The starting design was a 71-residue minibinder set against a bacterial chitooligosaccharide deacetylase. The effects on binding described here come from computational assessment of modelled structures, and neither structures nor effects were measured.

Target sequence: MLDLTLTFDNGPEPEVTPLVLDILARHGLKTTFFVVGEKLEEPARLDLARRAYADGHRIGNHTFTHTIPLGQMEDSAAAVEELRRTDALVARTGETRKLFRPFGGGGKLGPHLMSPSVVDFLHDRGYSCVLWNAIPRDWADPEGWVETALQQIAAQDHTLIVLHDLPTGAMDRLEEFLDRAEAAGVTFREDYPEECVPMLAGKDVVPLDPFVAAVA

Starting binder sequence: SVNVEEVKKFVDNGYDFKEFQYFLRDKGYLDDFFKEKGLTKEDLDNLSPEDQKELVEFIKKILKENGIYLI

Predicted structure:
């Protein structure tokens, strides 16, 4: 079985997010958008996140500034504020699920993703930490990412793919990607592969050590 | 001026923020920041918390002006 869960990071973007939402609606798909908190401070972008939520998508917390991986922030209070400020803004969409995806710094998994104080916040607020197992590098390869994504999907049973609703040109190929994935026998899912969710509803499912900085 | 392709290659291939600051400093892209603050390149490791925040905003401005996304 080739199962696929779609996620979109780093929005909302007025130039791109509406087009992505239109495509997803035409295909009857519900996905997850991990949004950047400071973007939500602009009313037009908050309205886009509200639209995504109203369309049935999940809205997740992708830090406030998306600038420094939280495990690399020396100021632990500032790292927690990255989550707390975005948590409050995501709540304004109507979203009640507590989904967090850390800033990976080019899509890498490692101890740079979180710090101990960040983990405490996630525990206290009942967050699920959602990672990934496929990054076709759509932002860097807008003309080739679809082929890469299809190869990554074919290599595993349940793919949690990271795409970006950014103005890179990559989303011009989104509908083609969806059509080709369906033709290849992909089943679209809304839930995440268990191996990509090390923390579920505030509880560790596996040791977090690989994703947490030792001294932050 | 910033070499956009060089900076994109750096941020796209394993972003470490401290290493990124060193890369930008070594390329001269932080020179205006240092001049405006009365600092030198050697001060990068000893910035006050307020100057560190200002450096982050300066870097974000460089990225935004050049269409470079952090992923």
């Amino acid at each position: 079985m080739l199962d696929l869960t779609l996620t979109f990071d780093n929005g909302p973007e007025p130039e791109v997010t509406p087009l992505v939402l239109d495509i997803l609606a035409r295909h009857g798909l519900k996905t997850t958008f991990f949004v950047v908190g400071e973007k939500l401070e602009e009313p037009a972008r908050l309205d886009l996140a509200r639209r995504a939520y109203a369309d049935g998508h999940r809205i997740g917390n992708h830090t406030f500034t998306h600038t420094i991986p939280l495990g690399q922030m020396e100021d632990s209070a500032a790292a927690v504020e990255e989550l707390r400020r975005t948590d409050a803004l995501v709540a304004r969409t109507g979203e009640t699920r507590k989904l967090f995806r850390p800033f990976g710094g080019g899509g890498k998994l490692g101890p740079h993703l979180m710090s101990p104080s960040v983990v405490d916040f996630l525990h206290d607020r009942g967050y699920s930490c959602v990672l990934w197992n496929a990054i076709p590098r759509d932002w860097a390869d807008p003309e080739g990412w679809v082929e890469t994504a299809l190869q990554q999907i074919a290599a595993q049973d349940h793919t949690l793919i990271v795409l970006h609703d950014l103005p890179t040109g990559a989303m011009d190929r989104l509908e083609e990607f969806l059509d080709r994935a369906e033709a290849a026998g992909v089943t679209f899912r809304e839930d995440y592969p268990e191996e990509c969710v090390p923390m579920l509803a505030g509880k560790d499912v596996v040791p977090l050590d690989p994703f947490v900085a030792a001294v932050a | 001026s910033v070499n956009v392709e060089e900076v994109k290659k750096f941020v796209d291939n394993g972003y470490d923020f401290k290493e990124f600051q060193y890369f930008l400093r070594d390329k001269g892209y932080l020179d205006d920041f240092f001049k405006e603050k009365g600092l030198t390149k050697e001060d990068l490791d000893n910035l006050s918390p307020e100057d560190q925040k200002e450096l982050v905003e300066f870097i974000k401005k460089i990225l935004k002006e050049n269409g470079i996304y952090l992923i």

The binder rested mainly on the target's loops. Its Asp12, Tyr15, Asp16 and Phe17 formed one patch, reaching from the target's Arg137 and Trp139 to Ile68 and Gln72. Lys60, on the binder's fourth helix, paired with the target's Glu38, and the C-terminal Tyr69, Leu70 and Ile71 lay against target residues including Phe103, Trp139 and Leu166. Each variant was made from the working design, the best so far, and compared with it.

Swapping in Tyr69Phe was predicted to leave an equally good binder. Phenylalanine packed against the target's Leu166, Pro167 and Thr168 as tyrosine had, suggesting that the hydroxyl added little. Tyr69 was retained.

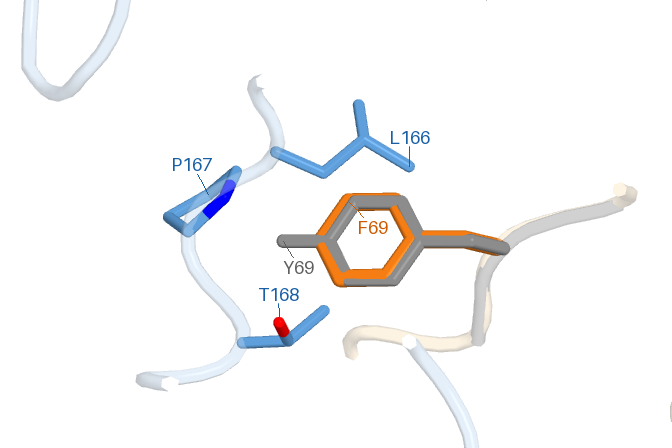
Tyr69Phe beside the target's Leu166, Pro167 and Thr168, with the old side chain gray, the new one orange and target residues blue. The close-ups each come from a single predicted structure, whose polar contacts are dashed; the text counts only contacts that most of the models share.

The edit Ile71Ala was computed to be favorable for binding. The binder's terminal residue still touched the target's Trp139 and His164, so the contacts alone did not explain the gain. A methyl group may simply fit between these rings more easily than a branched side chain. Ala71 entered the working design.

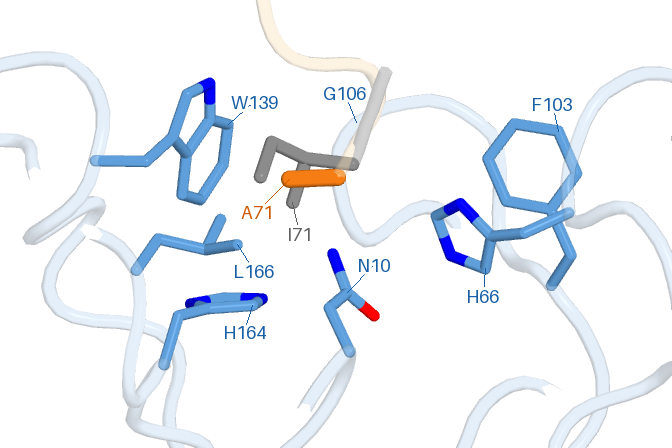
Ile71Ala among target residues including Trp139, His164 and Leu166.

Phe17Met made the binder bind far worse in the model. Methionine still lay against the target's Ile68, but the hydrogen bond from the binder's backbone to the target's Gln72 disappeared. A rigid ring may hold this end of the second helix in place better than a flexible chain does. Phe17 stayed.

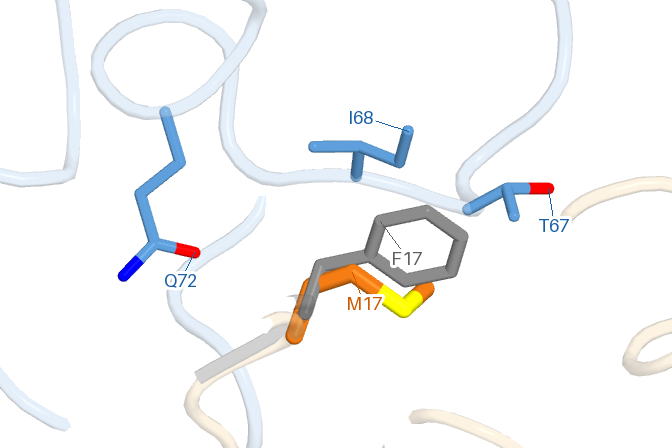
Phe17Met with the target's Thr67, Ile68 and Gln72.

Tyr69Phe was tried again, now alongside Ala71, and its predicted grip was no tighter or looser than before. The ring again covered the target's Leu166, Pro167 and Thr168 with or without its hydroxyl, and the working design kept tyrosine.

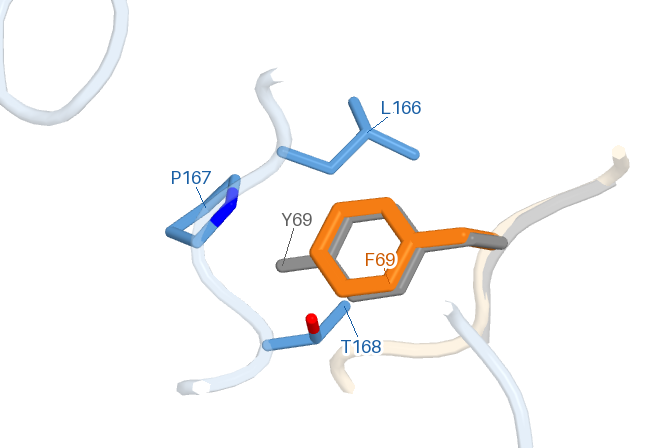
Tyr69Phe against the target's Leu166, Pro167 and Thr168.

For Tyr15Met, the computed verdict was worse. Tyrosine had packed against the target's Pro69, Phe103 and Gly105, hydrogen-bonded to the backbone of Thr67, and made a main-chain hydrogen bond with Gly105. Methionine only grazed Gln72 and Gly105. A new contact between the binder's Phe17 and the target's Thr67 apparently could not replace a residue offering both a flat surface and a polar tip, and the edit was dropped.

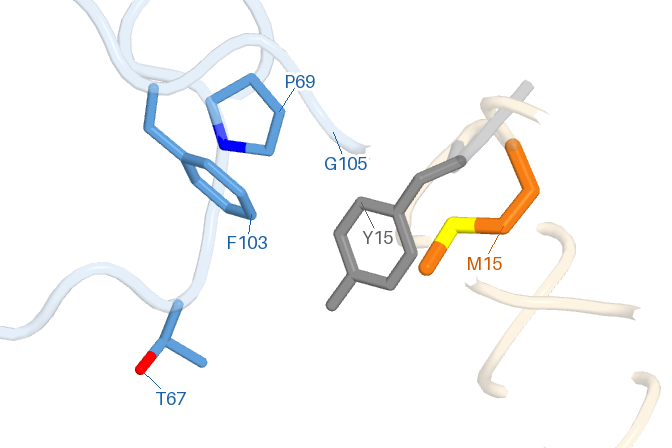
Tyr15Met near the target's Thr67, Pro69, Phe103 and Gly105.

Introducing Tyr69Phe and Ala71Asn together was expected to leave a much weaker binder. Asn71 gained hydrogen bonds to the target's Asn10 and the backbone of Gly106 but left His164, while Phe69 kept only Pro167 of its former partners. Because Tyr69Phe alone had been neutral, the asparagine was the likelier cause, perhaps by displacing the tail. Neither edit was kept.

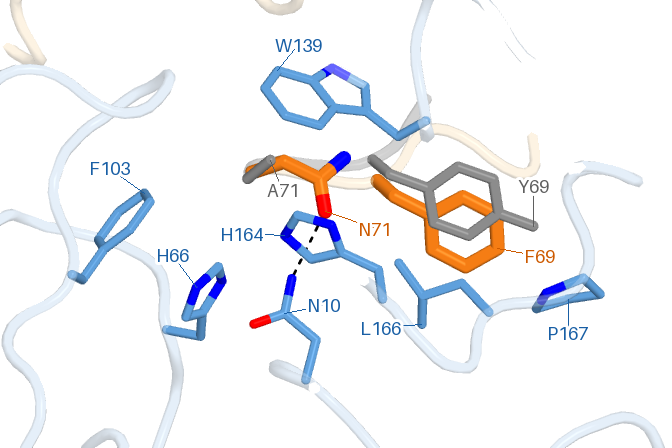
Ala71Asn and Tyr69Phe with target residues including Asn10, Trp139, His164 and Pro167.

Lys60Arg had a favorable predicted effect. Arginine preserved the salt bridge to the target's Glu38 and the packing on Thr67, and added packing on Thr65 and a hydrogen bond to Thr67. Its broad guanidinium group can donate hydrogen bonds in several directions, which probably suited an acid flanked by threonines. Arg60 was carried forward.

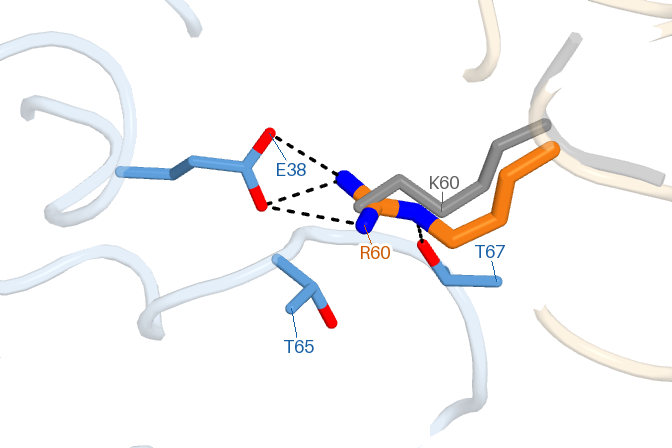
Lys60Arg with the target's Glu38, Thr65 and Thr67.

With Asp16Asn, the binder was modelled to bind no differently. The aspartate's hydrogen bond to the target's Gln72 gave way to a glancing contact, implying that neither that bond nor the negative charge contributed much. Asp16 remained.

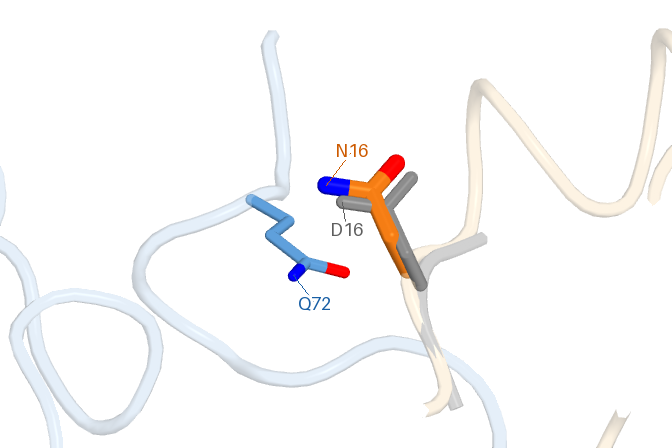
Asp16Asn next to the target's Gln72.

The variant combining Phe17Tyr and Leu70Phe had a far looser predicted grip. Tyr17 reproduced the contacts of phenylalanine. Leu70 had packed on the target's Thr67 and Phe103 while its backbone hydrogen-bonded to Asn10 and His66, whereas Phe70 held only Asn10 and Phe103. The binder's Asp12 also stopped packing on the target's Trp139. These losses pointed toward position 70, although the pair alone could not establish that, and it was discarded.

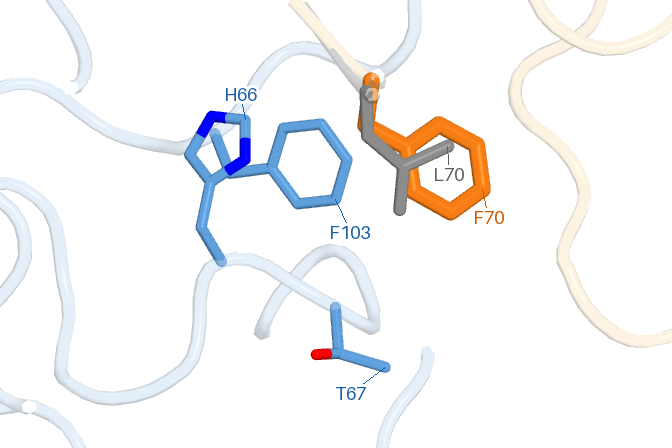
Leu70Phe with the target's His66, Thr67 and Phe103.

For Phe17Tyr alone, the calculation returned essentially no difference. The ring still rested on the target's Ile68 and the backbone still bonded to Gln72, so the working design was unchanged. This made Leu70Phe the probable source of the preceding loss, perhaps because a rigid ring fitted poorly where leucine had sat.

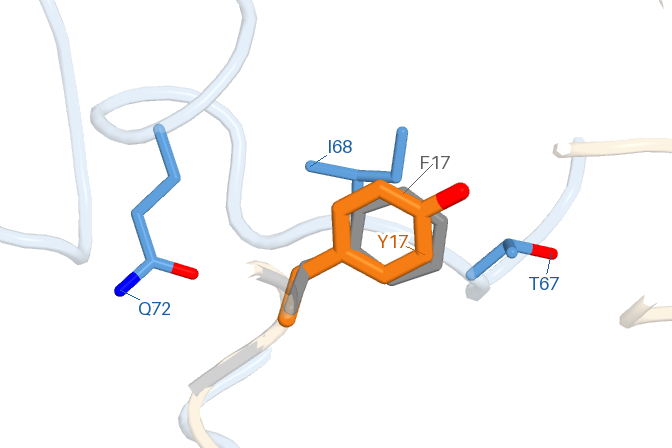
Phe17Tyr with the target's Thr67, Ile68 and Gln72.

Substituting Leu70Asn was predicted to give a far weaker binder. Asparagine stayed in touch with the target's His66 and Phe103 but lost the packing on Thr67 and the backbone hydrogen bond to Asn10. The binder's Asp12 and Tyr15 also lost packing on the target's Trp139 and Pro69, respectively. As asparagine is close to leucine in size but polar, the site appeared to need hydrophobic character as well as shape. Leu70 stayed.

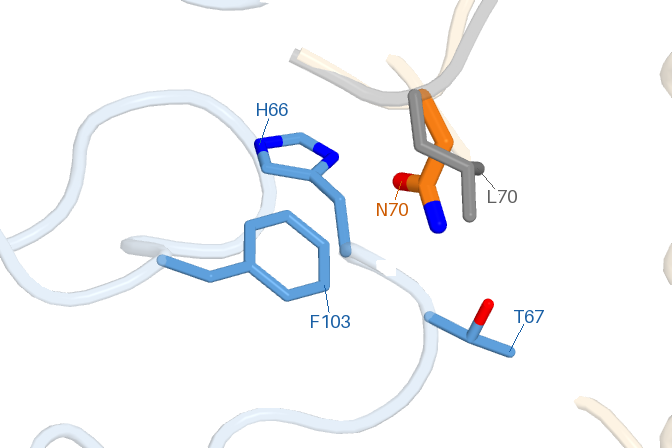
Leu70Asn with the target's His66, Thr67 and Phe103.

The pair Phe17Leu and Ala71Gln was computed to be strongly unfavorable. The model could not place this variant reliably, so no new contacts could be interpreted. Removing the ring beside the target's Ile68 and enlarging the residue beside its Trp139 and His164 were both plausible causes. Neither edit was adopted.

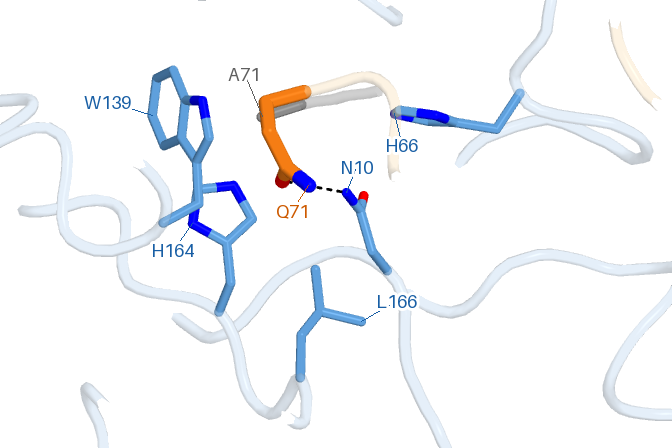
Ala71Gln near target residues including Asn10, Trp139 and His164.

Together, Phe17Trp and Gly67Lys made the binder bind better in the prediction. Tryptophan kept the packing on the target's Ile68 and the backbone hydrogen bond to Gln72, and now packed against Gln72 as well, although the binder's Val56 eased away from Ile68. The binder's residue 67 made no lasting contact with the target as either glycine or lysine. The broader indole ring offered a possible explanation, but an indirect effect of the lysine could not be excluded. Both edits joined the working design.

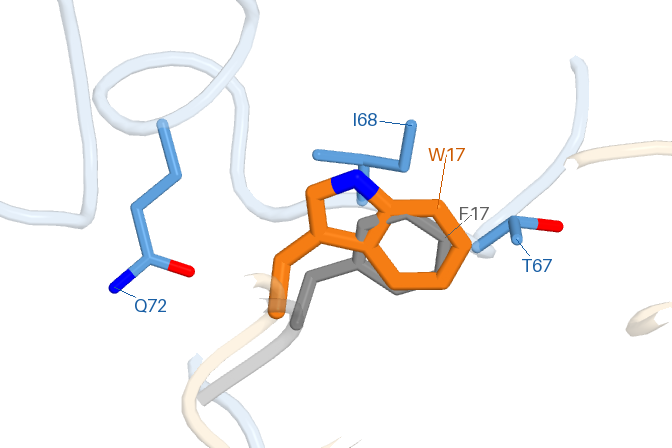
Phe17Trp with the target's Thr67, Ile68 and Gln72.

Restoring earlier residues through Trp17Phe and Ala71Ile gave a looser modelled grip. Phe17 gave up the packing on the target's Gln72, while Ile71 touched Trp139 and His164 and gained main-chain hydrogen bonds with Gly105 and Gly106. Those bonds did not rescue the variant, and either edit might have been responsible. Both were rejected.

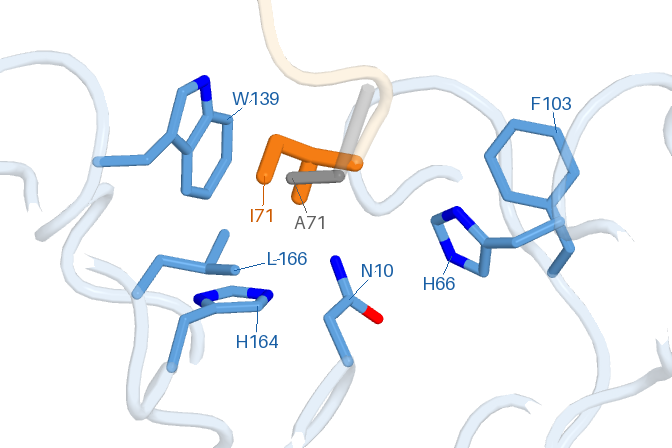
Ala71Ile among target residues including Phe103, Trp139 and His164.

For Ala71Ile by itself, the predicted result was also worse. Isoleucine met the target's Trp139 and His164 just as alanine did, and the binder's Asn13 and Trp17 even gained contacts with the target's Arg137 and Thr67, respectively. The contacts thus gave no reason for the decline, but it agreed with the earlier preference for alanine, which was kept. It also meant that the preceding pair could not establish the value of Trp17.

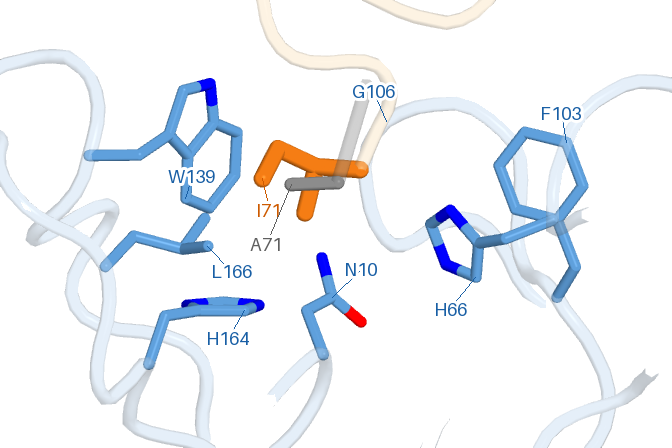
Ala71Ile among target residues including Gly106, Trp139 and His164.

Swapping in Ala71Lys was expected to leave a much weaker binder. Lysine packed on the target's Trp139 and Leu166 and no longer on His164. A long, charged side chain was probably hard to accommodate here, consistent with the poorer showing of every variant that enlarged this residue. Ala71 remained.

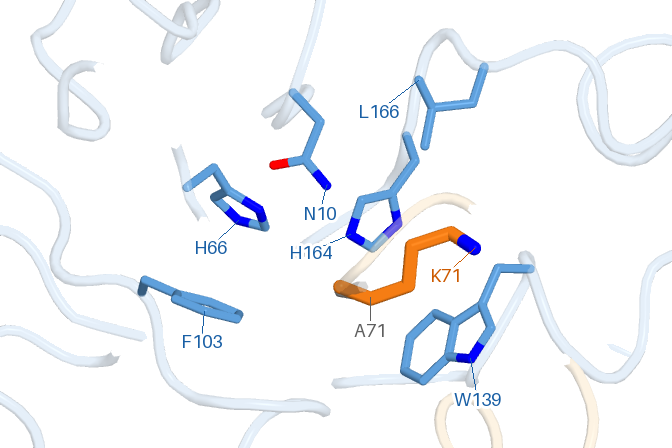
Ala71Lys near target residues including Trp139, His164 and Leu166.

Leu70Ala was unfavorable in the calculation. Alanine preserved the backbone hydrogen bonds to the target's Asn10 and His66 and still touched Phe103, but lost Thr67. The binder's Tyr15 stopped packing on the target's Pro69 and Gly105, while its Trp17 and Val56 gained contacts with the target's Thr67 and Ile68, respectively. The penalty was milder than with asparagine, suggesting that a small nonpolar residue disturbed the site less but could not fill it. Leucine was retained.

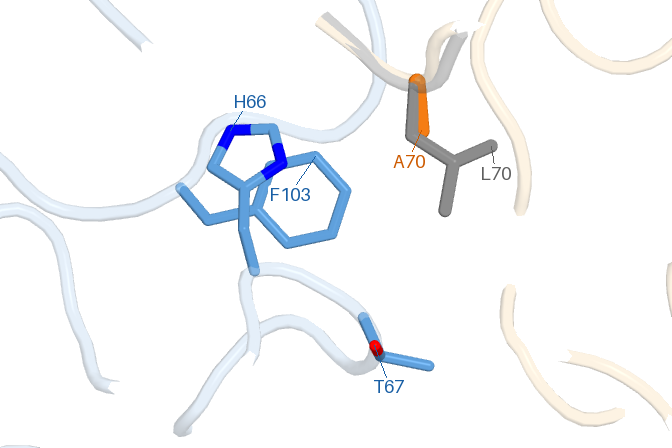
Leu70Ala with the target's His66, Thr67 and Phe103.

Val56Met was predicted to make the binder bind no differently. Valine had only brushed the target's Thr67 and Ile68, whereas the longer methionine packed on both. The binder's Trp17 also reached the target's Thr67, and its Gln52 hydrogen-bonded to the target's Glu74. Why these additions brought no benefit was unclear, and Val56 stayed.

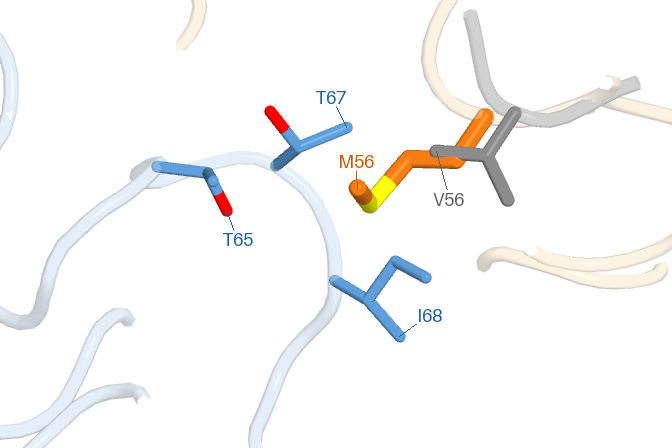
Val56Met with the target's Thr65, Thr67 and Ile68.

The best design overall therefore carried Phe17Trp, Lys60Arg, Gly67Lys and Ile71Ala. It was predicted to bind far better than the starting design, and its interface was modelled with confidence.

Final binder sequence: SVNVEEVKKFVDNGYDWKEFQYFLRDKGYLDDFFKEKGLTKEDLDNLSPEDQKELVEFIRKILKENKIYLA

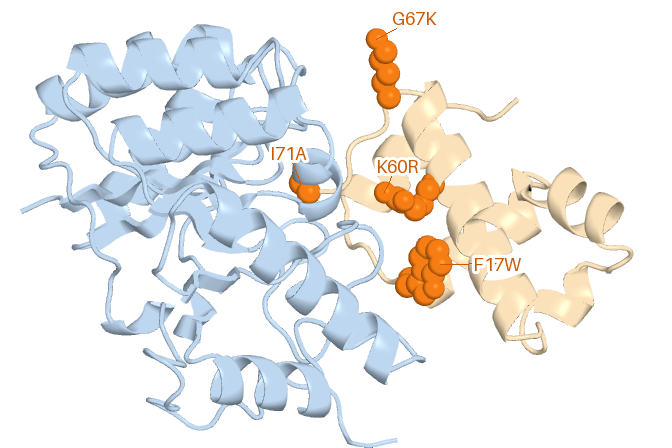
The final complex, with the target pale blue, the binder pale orange and the side chains that differ from the start shown as orange spheres.

Against this target, the predictions favored a closely fitted tail, with leucine at binder position 70 against the target's Thr67 and Phe103, and a small alanine at 71 beside Trp139 and His164. They favored tyrosine at binder position 15, between the target's Pro69, Phe103 and Gly105, an aromatic ring at 17 over Ile68, and arginine at 60 to engage Glu38 and the neighboring threonines. Tryptophan at 17 belonged to the best design, although its benefit was never separated from that of Lys67. The binder's Asp12, against the target's Arg137 and Trp139, and its Lys18, paired with the target's Glu74, also contributed contacts but were never varied.

Binder position 69 accepted either tyrosine or phenylalanine, and positions 16 and 56 tolerated the edits tried. The predictions argued against methionine at 15 or 17, against shrinking Leu70 or making it polar or, probably, aromatic, and against larger residues at 71. Added contacts alone did not reliably improve predicted binding.